The target is a carrier domain-containing protein from Actinomycetes, possibly a single domain of it.

Target sequence: MTSSTRQSAEELLDLLTTEFGATEGSTAETPFDMMEFDSLVLVEVAVELSRRFGTEVPHEEVQEAGNVTGTVELLKSKGVAV

Starting nanobody, numbered sequentially along the chain: QVQLQESGGGLVQAGGSLRLSCAASEHSSDIKVAGWFRQAPGKEREFVAAIRWDIGRTYYADSVKGRFTISRDNAKRTQYLQMSSLKPEDTAVYYCAARVRYYRIARAGDELYWGQGTQVTVSS

This is the structural model for those sequences.
Amino acid sequence: MTSSTRQSAEELLDLLTTEFGATEGSTAETPFDMMEFDSLVLVEVAVELSRRFGTEVPHEEVQEAGNVTGTVELLKSKGVAV
Amino acid sequence: QVQLQESGGGLVQAGGSLRLSCAASEHSSDIKVAGWFRQAPGKEREFVAAIRWDIGRTYYADSVKGRFTISRDNAKRTQYLQMSSLKPEDTAVYYCAARVRYYRIARAGDELYWGQGTQVTVSS
């Protein structure tokens, strides 16, 4: 993970912790299912990511990405400068 | 309601190994993901490792990659954490966790459950 990628992952993790209630002790590697996110929370997360980064991020793709690190890679694949 | 029971903790010298186990009760639920967090005295709880039950995909905190291996035995509904090359910094209470889905017409009961914790102490 590059320095820029690590910083982006930390920023997304902070968002999930502060705005979405991720489990205390979660890291960028923690699977979303271990963050106490149900399917409704992941839909809201996907909406916020789409808004914040200006690209469509379907919640199914966030689910498949699996964690914050995977989500940063997903955003990169959509051309987002993360 | 599912209950998680940890075992395998103890005192070990640096460089040593331990294997933690965590068994999930009740067979009326599907385990979706299982894993471990740990908490050292005076520190915040931190993620250690997890495994997706159906496909076996594993996740590790950077601090344990290459030293810890998580696995599961579906028939026993048990996850294992093999810890090797242990360091004093690994000293903590280790908590197993699992997210399960109950067999119900409505999809209620998809929740994260926690064990009571098992102490791992690594002496130098």

All structures here are computer models, and the binding outcomes drawn from them are predictions rather than measurements.

The first mutant, V33T+A34M, alters CDR1, where binder Val33 packs on target Asp33 and Met34 and binder Ala34 grazes target Met34. With both replacements applied, predicted binding is enhanced, and this becomes the working design. Thr33 keeps the packing and adds a hydrogen bond to target Asp33, while the new methionine stays peripheral. Binder Trp114 gains a hydrogen bond to target Glu36, and binder Arg52 loses its salt bridge to target Asp33. The threonine hydroxyl plausibly helps, but neither replacement is tested alone.

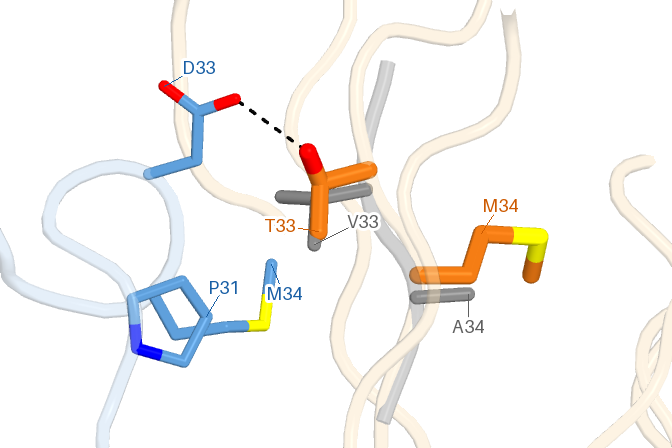
V33T+A34M near target Pro31, Asp33 and Met34, with old side chains gray, new ones orange and target residues blue. Dashes in these pictures mark polar contacts in a single prediction; the text follows the consensus of the predictions, so the two can differ.

T33I changes the threonine that hydrogen-bonds to target Asp33 and packs on target Met34. What follows is a predicted impairment of binding. Ile33 extends the packing to target Pro31, and the Arg52 salt bridge returns, but isoleucine has no hydroxyl. A small hydrogen-bond donor seems more useful here than extra nonpolar surface.

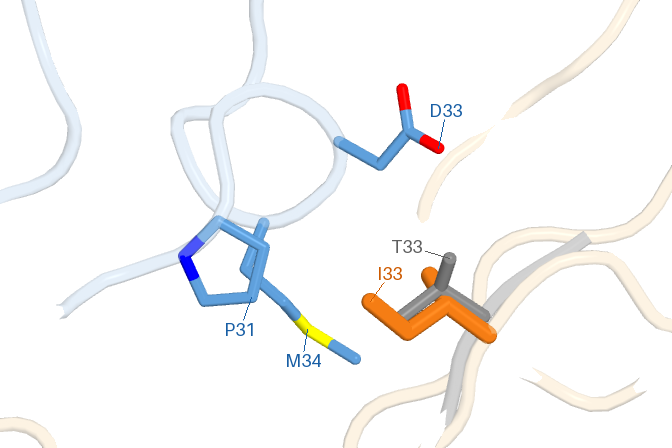
T33I beside target Pro31, Asp33 and Met34.

Binder Tyr59, in CDR2, lies against target Pro31 and Asn67. Following Y59G, modelled binding is reduced. Glycine makes no lasting contact with the target, so the cost probably reflects the missing ring, a flat surface well suited to packing on proline.

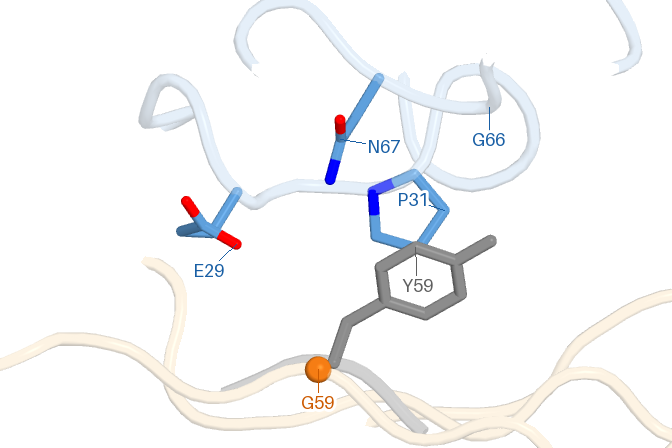
Y59G with target Pro31, Gly66 and Asn67.

L112W replaces a CDR3 leucine that packs on target Met34 and Glu36. The prediction is essentially no change, and leucine is retained. Trp112 covers the same residues. Binder Arg45 gains a hydrogen bond to target Thr23, while binder Trp114 loses its contacts with target Thr23 and Glu36. The site appears to accept a larger hydrophobic group, with gains and losses balancing.

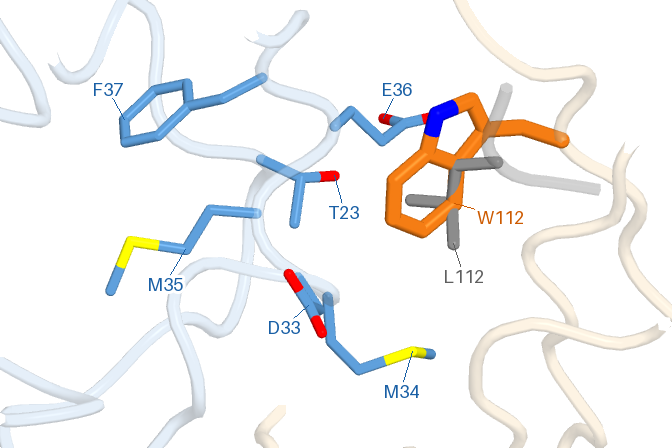
L112W among target Thr23, Met34 and Glu36.

T33D+G35D replaces binder Thr33, the hydrogen-bond partner of target Asp33, and binder Gly35, which only brushes target Met34. Against the working design, it is predicted to bind far worse. The complex cannot be modelled reliably. A carboxylate at 33 would face the target's own aspartate, and one at 35 could be buried near a methionine, so either may be responsible.

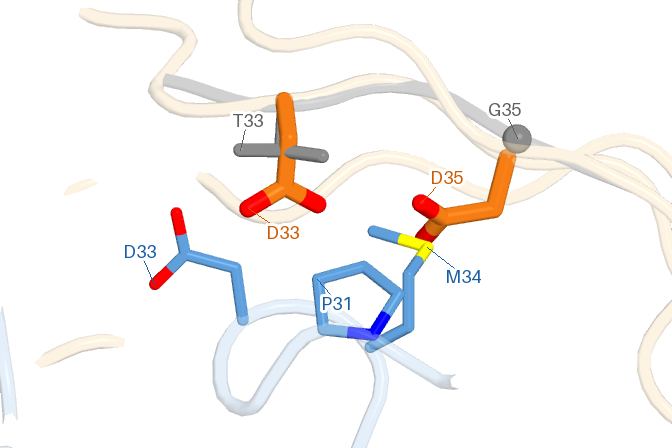
T33D+G35D laid onto the working design's pose, near target Asp33 and Met34.

In A97L+L112P, the outgoing CDR3 alanine has marginal contact with target Met34, and the outgoing leucine packs on target Met34 and Glu36. With these replacements, binding is expected to fall sharply. Leu97 now packs on target Met34, while Pro112 keeps only the Glu36 contact. Crowding at 97 or a proline-constrained loop could each account for the loss.

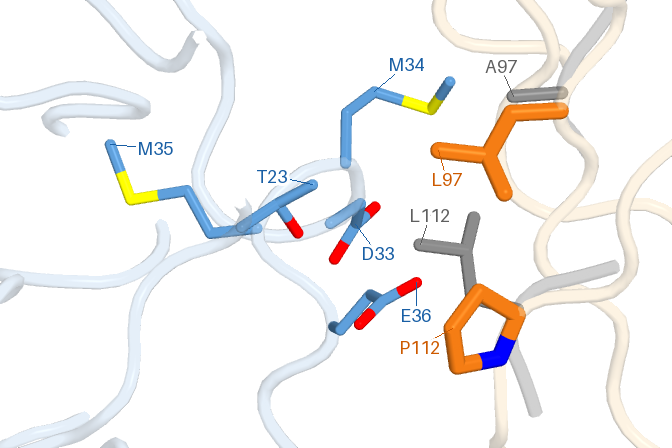
A97L+L112P around target Met34 and Glu36.

The binder is next changed by G35V alone, at the glycine just within reach of target Met34. The computed consequence is severe impairment. No dependable binding pose emerges. Since even a modest nonpolar side chain has this effect, the position probably has little spare room or needs glycine's backbone freedom.

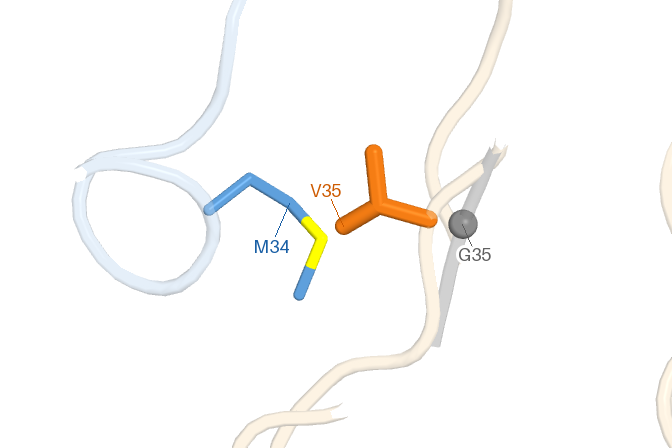
G35V laid onto the working design's pose, beside target Met34.

T33A+M34L replaces binder Thr33, which contacts target Asp33 and Met34, and binder Met34, which scarcely meets the target. Following this change, predicted binding is greatly reduced. Ala33 retains only packing on target Asp33, and Leu34 remains peripheral. A new salt bridge from binder Lys32 to target Asp33 does not compensate. Losing threonine's contacts is a likely cause, though position 34 may contribute.

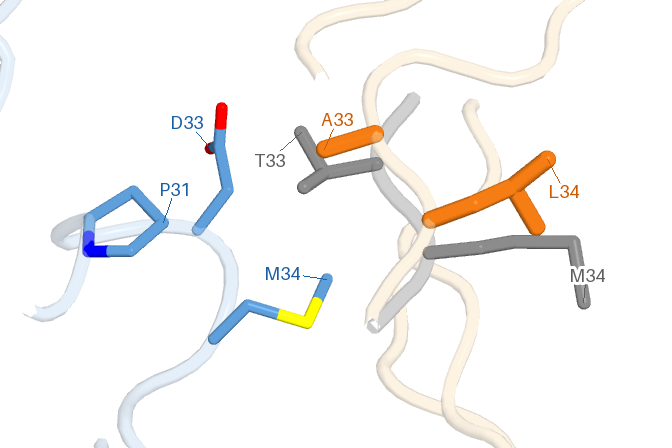
T33A+M34L near target Pro31, Asp33 and Met34.

Y59P removes the binder ring that rests on target Pro31 and Asn67. The predicted result is a large loss. The mutant has no reliable placement on the target. Proline gives up the aromatic surface, as glycine does, and may also distort the strand that carries it.

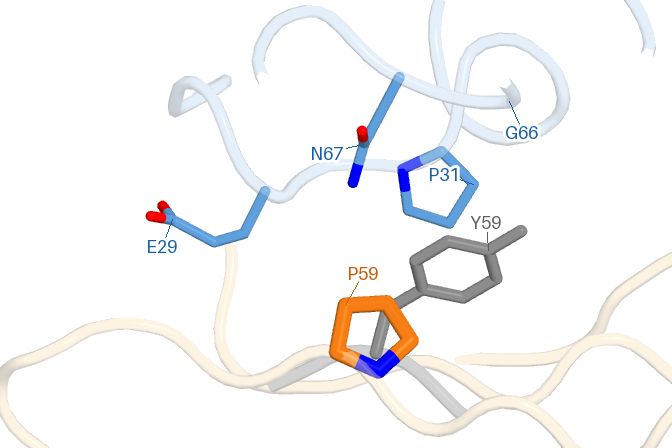
Y59P with target Pro31, Gly66 and Asn67.

T33K puts lysine in place of the threonine bonded to target Asp33. Relative to the working design, computed binding is far worse. The docking geometry becomes uncertain, even though lysine's charge complements aspartate. Its long side chain presumably fits poorly where threonine sits close against the target.

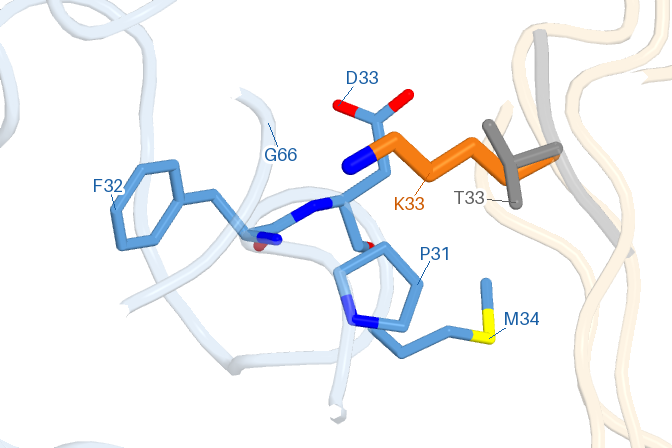
T33K laid onto the working design's pose, near target Pro31, Asp33 and Met34.

Binder Arg99, in CDR3, packs on target Asp33 and hydrogen-bonds to the backbone of target Asp33, Met35 and Phe37. With R99Y applied, predicted binding is strongly enhanced, and the mutant becomes the working design. Tyr99 packs on target Asp33 and Glu36 and hydrogen-bonds to the backbone of target Asp38, although binder Trp114 loses its bond to Glu36. A rigid ring with a polar tip seems to fit this acidic stretch better than a flexible cation.

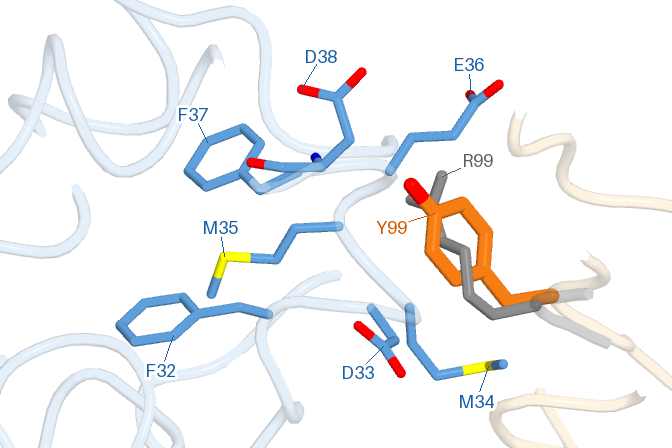
R99Y along target residues Asp33 to Asp38.

R52K+A97M replaces binder Arg52 and Ala97, which lie at the edge of contact with target Asp33 and Met34, respectively. A large impairment of binding is predicted. Lys52 forms a salt bridge with target Asp33 and Met97 packs on target Met34, but binder Tyr99 loses its hold on target Glu36 and Asp38. Bulk at 97 may displace CDR3, although the lysine's effect cannot be separated.

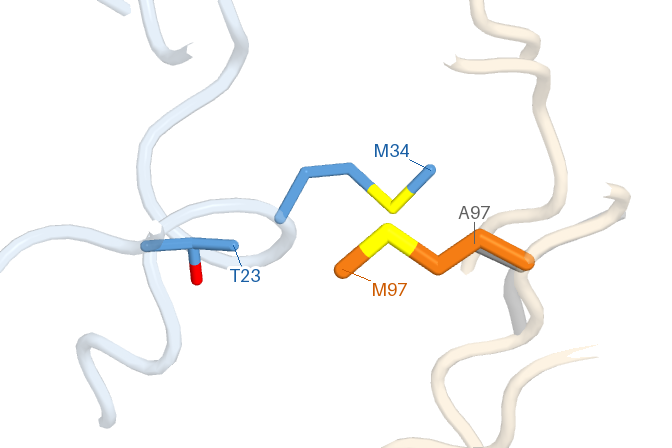
The A97M replacement beside target Thr23 and Met34.

Binder Leu112 still packs on target Met34 and Glu36. Following L112K, modelled binding drops steeply. Lys112 keeps that packing and hydrogen-bonds to the backbone of target Met34, but forms no salt bridge with Glu36. Binder Arg45 and Arg57 lose their bonds to the target backbone, at Glu24 and at Glu64 and Ala65 respectively. A charge at this hydrophobic contact may shift the whole binder.

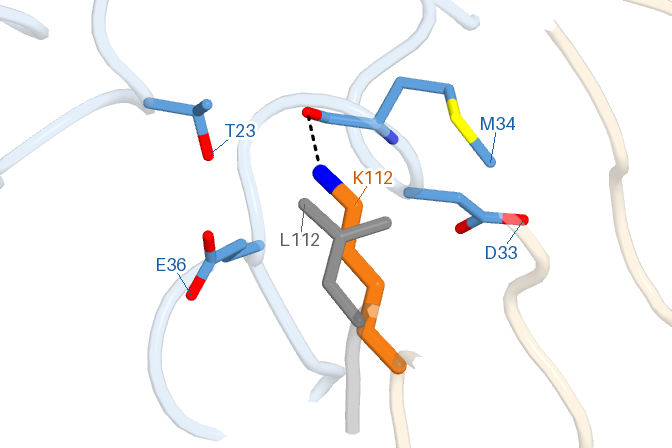
L112K among target Thr23, Met34 and Glu36.

R52L replaces the CDR2 arginine that now only skims target Asp33. The prediction for binding is a gain, and the replacement joins the working design. Leu52 touches target Asp33 just as lightly, and no other contact changes, so the contacts do not explain the improvement.

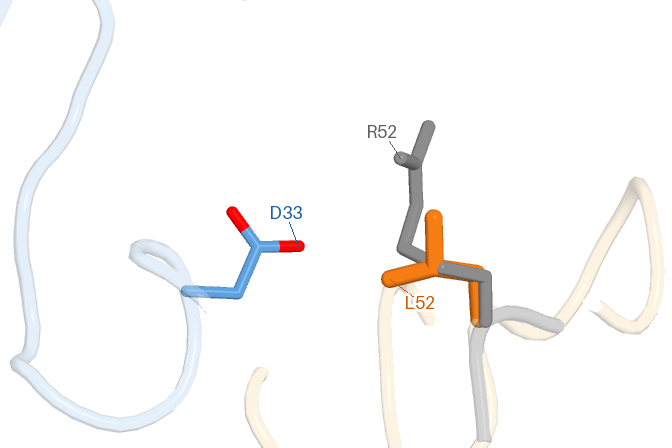
R52L near target Asp33.

A97R changes only the binder alanine that grazes target Met34. Compared with the working design, it is predicted to be far worse. Arg97 packs on target Met34 and forms a salt bridge with target Glu36, but binder Tyr99 loses contact with Glu36 and binder Leu112 with Met34. Together with the leucine and methionine mutants, this suggests that large side chains at 97 interfere with more valuable neighboring contacts.

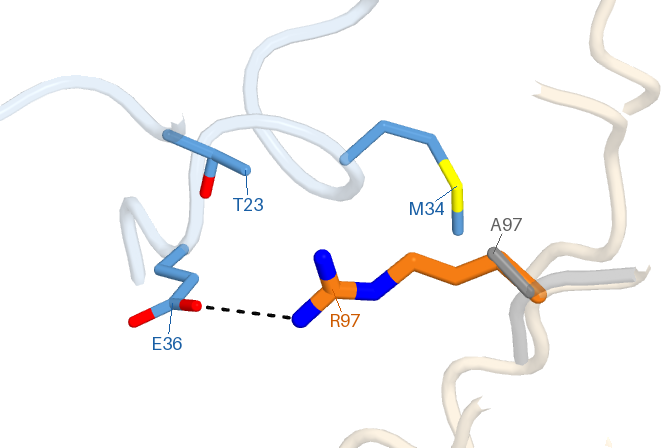
A97R with target Thr23, Met34 and Glu36.

A98F+Y99K replaces binder Ala98, in slight contact with target Met34, and binder Tyr99, packed on target Asp33 and Glu36. With both applied, binding is expected to weaken greatly. Phe98 finds no stable partner on the target. Lys99 packs on target Asp33 and bonds to its backbone but misses Glu36, and binder Leu112 loses a backbone hydrogen bond to Glu36. Removing the ring at 99 probably matters, though Phe98 may also disturb the loop.

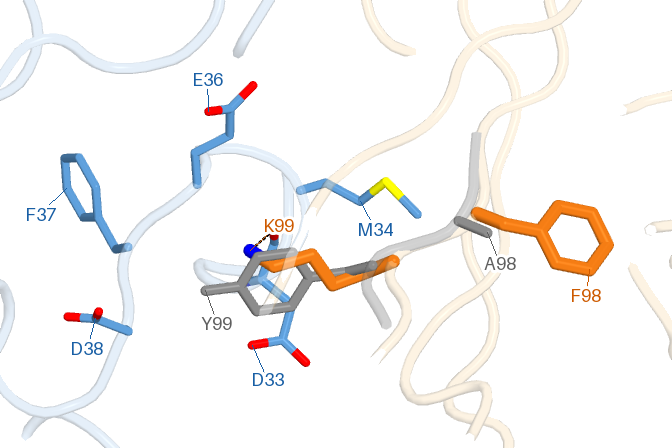
A98F+Y99K near target Asp33, Met34 and Glu36.

Y99M changes that same tyrosine alone, where it lies across target Asp33 and Glu36. The computed effect on binding is an impairment. Met99 packs on both residues, yet the backbone bond from binder Leu112 to target Glu36 again disappears. The stiffer tyrosine may hold CDR3 in register better than a flexible chain can.

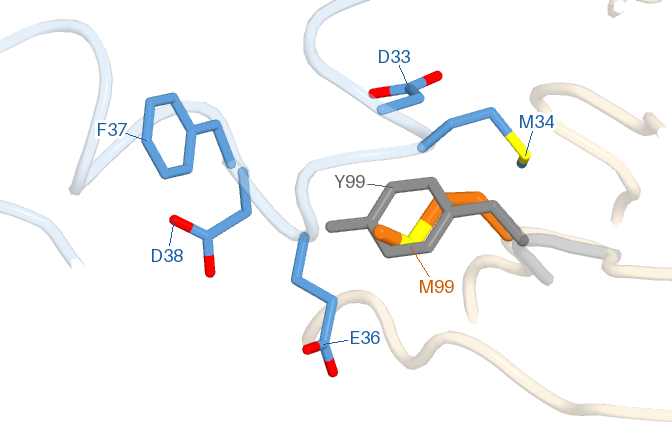
Y99M beside target Asp33, Glu36 and Asp38.

Binder Tyr59 now packs on target Pro31, Gly66 and Asn67. Following Y59F, predicted binding is about the same, and tyrosine stays. Phe59 preserves these contacts, which implies that the ring does the work and the hydroxyl is dispensable.

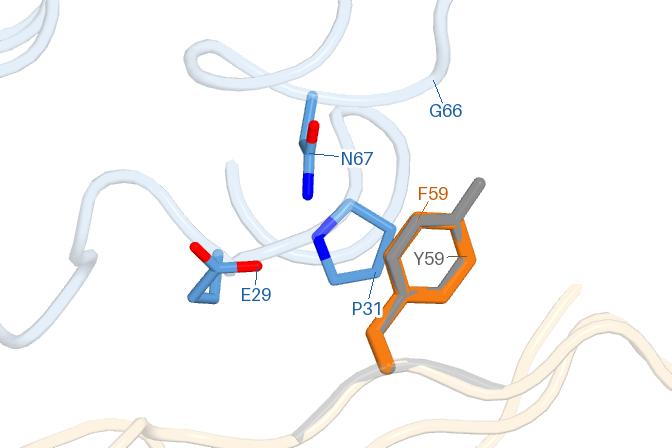
Y59F against target Pro31, Gly66 and Asn67.

G35F+L112E replaces binder Gly35, which borders target Met34, and binder Leu112, which packs on target Thr23, Met34 and Glu36 and shares a backbone hydrogen bond with Glu36. The prediction is a large loss of binding. No credible pose is obtained. Phenylalanine probably overfills position 35, and glutamate would bring like charge toward target Glu36; either could suffice.

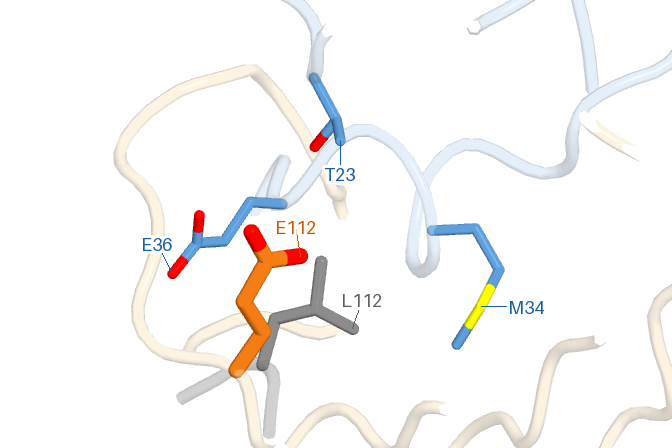
G35F+L112E laid onto the working design's pose, showing position 112 near target Thr23, Met34 and Glu36.

The best design overall is V33T+A34M+R52L+R99Y, which has a confidently modelled interface and is predicted to bind far better than the starting nanobody.

Final sequence: QVQLQESGGGLVQAGGSLRLSCAASEHSSDIKTMGWFRQAPGKEREFVAAILWDIGRTYYADSVKGRFTISRDNAKRTQYLQMSSLKPEDTAVYYCAAYVRYYRIARAGDELYWGQGTQVTVSS

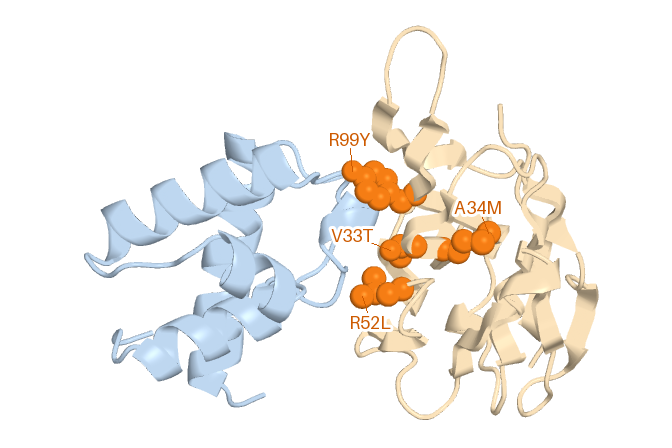
The final complex, with the target pale blue, the binder pale orange and side chains that differ from the start as orange spheres.

The predictions favor close packing around target Pro31, Asp33, Met34 and Glu36. On the binder, this means a small hydrogen-bond donor, threonine, at 33; an aromatic ring at 59; tyrosine at 99; and a hydrophobic residue such as leucine or tryptophan at 112. Leucine is preferred to arginine at 52, for unclear reasons. Binder framework residues Phe37, Arg45, Phe47 and Trp114, none of them varied, complete the interface along the target loop from Thr23 to Pro31 and at Met34.

The predictions also favor keeping glycine at binder position 35 and alanine at 97, and avoiding proline at 59 and probably at 112. Although this target surface is acidic, every mutant that introduces lysine, arginine, aspartate or glutamate is predicted to bind far worse, even when a salt bridge forms. The models favor neutral side chains that fit the available space and leave neighboring contacts intact.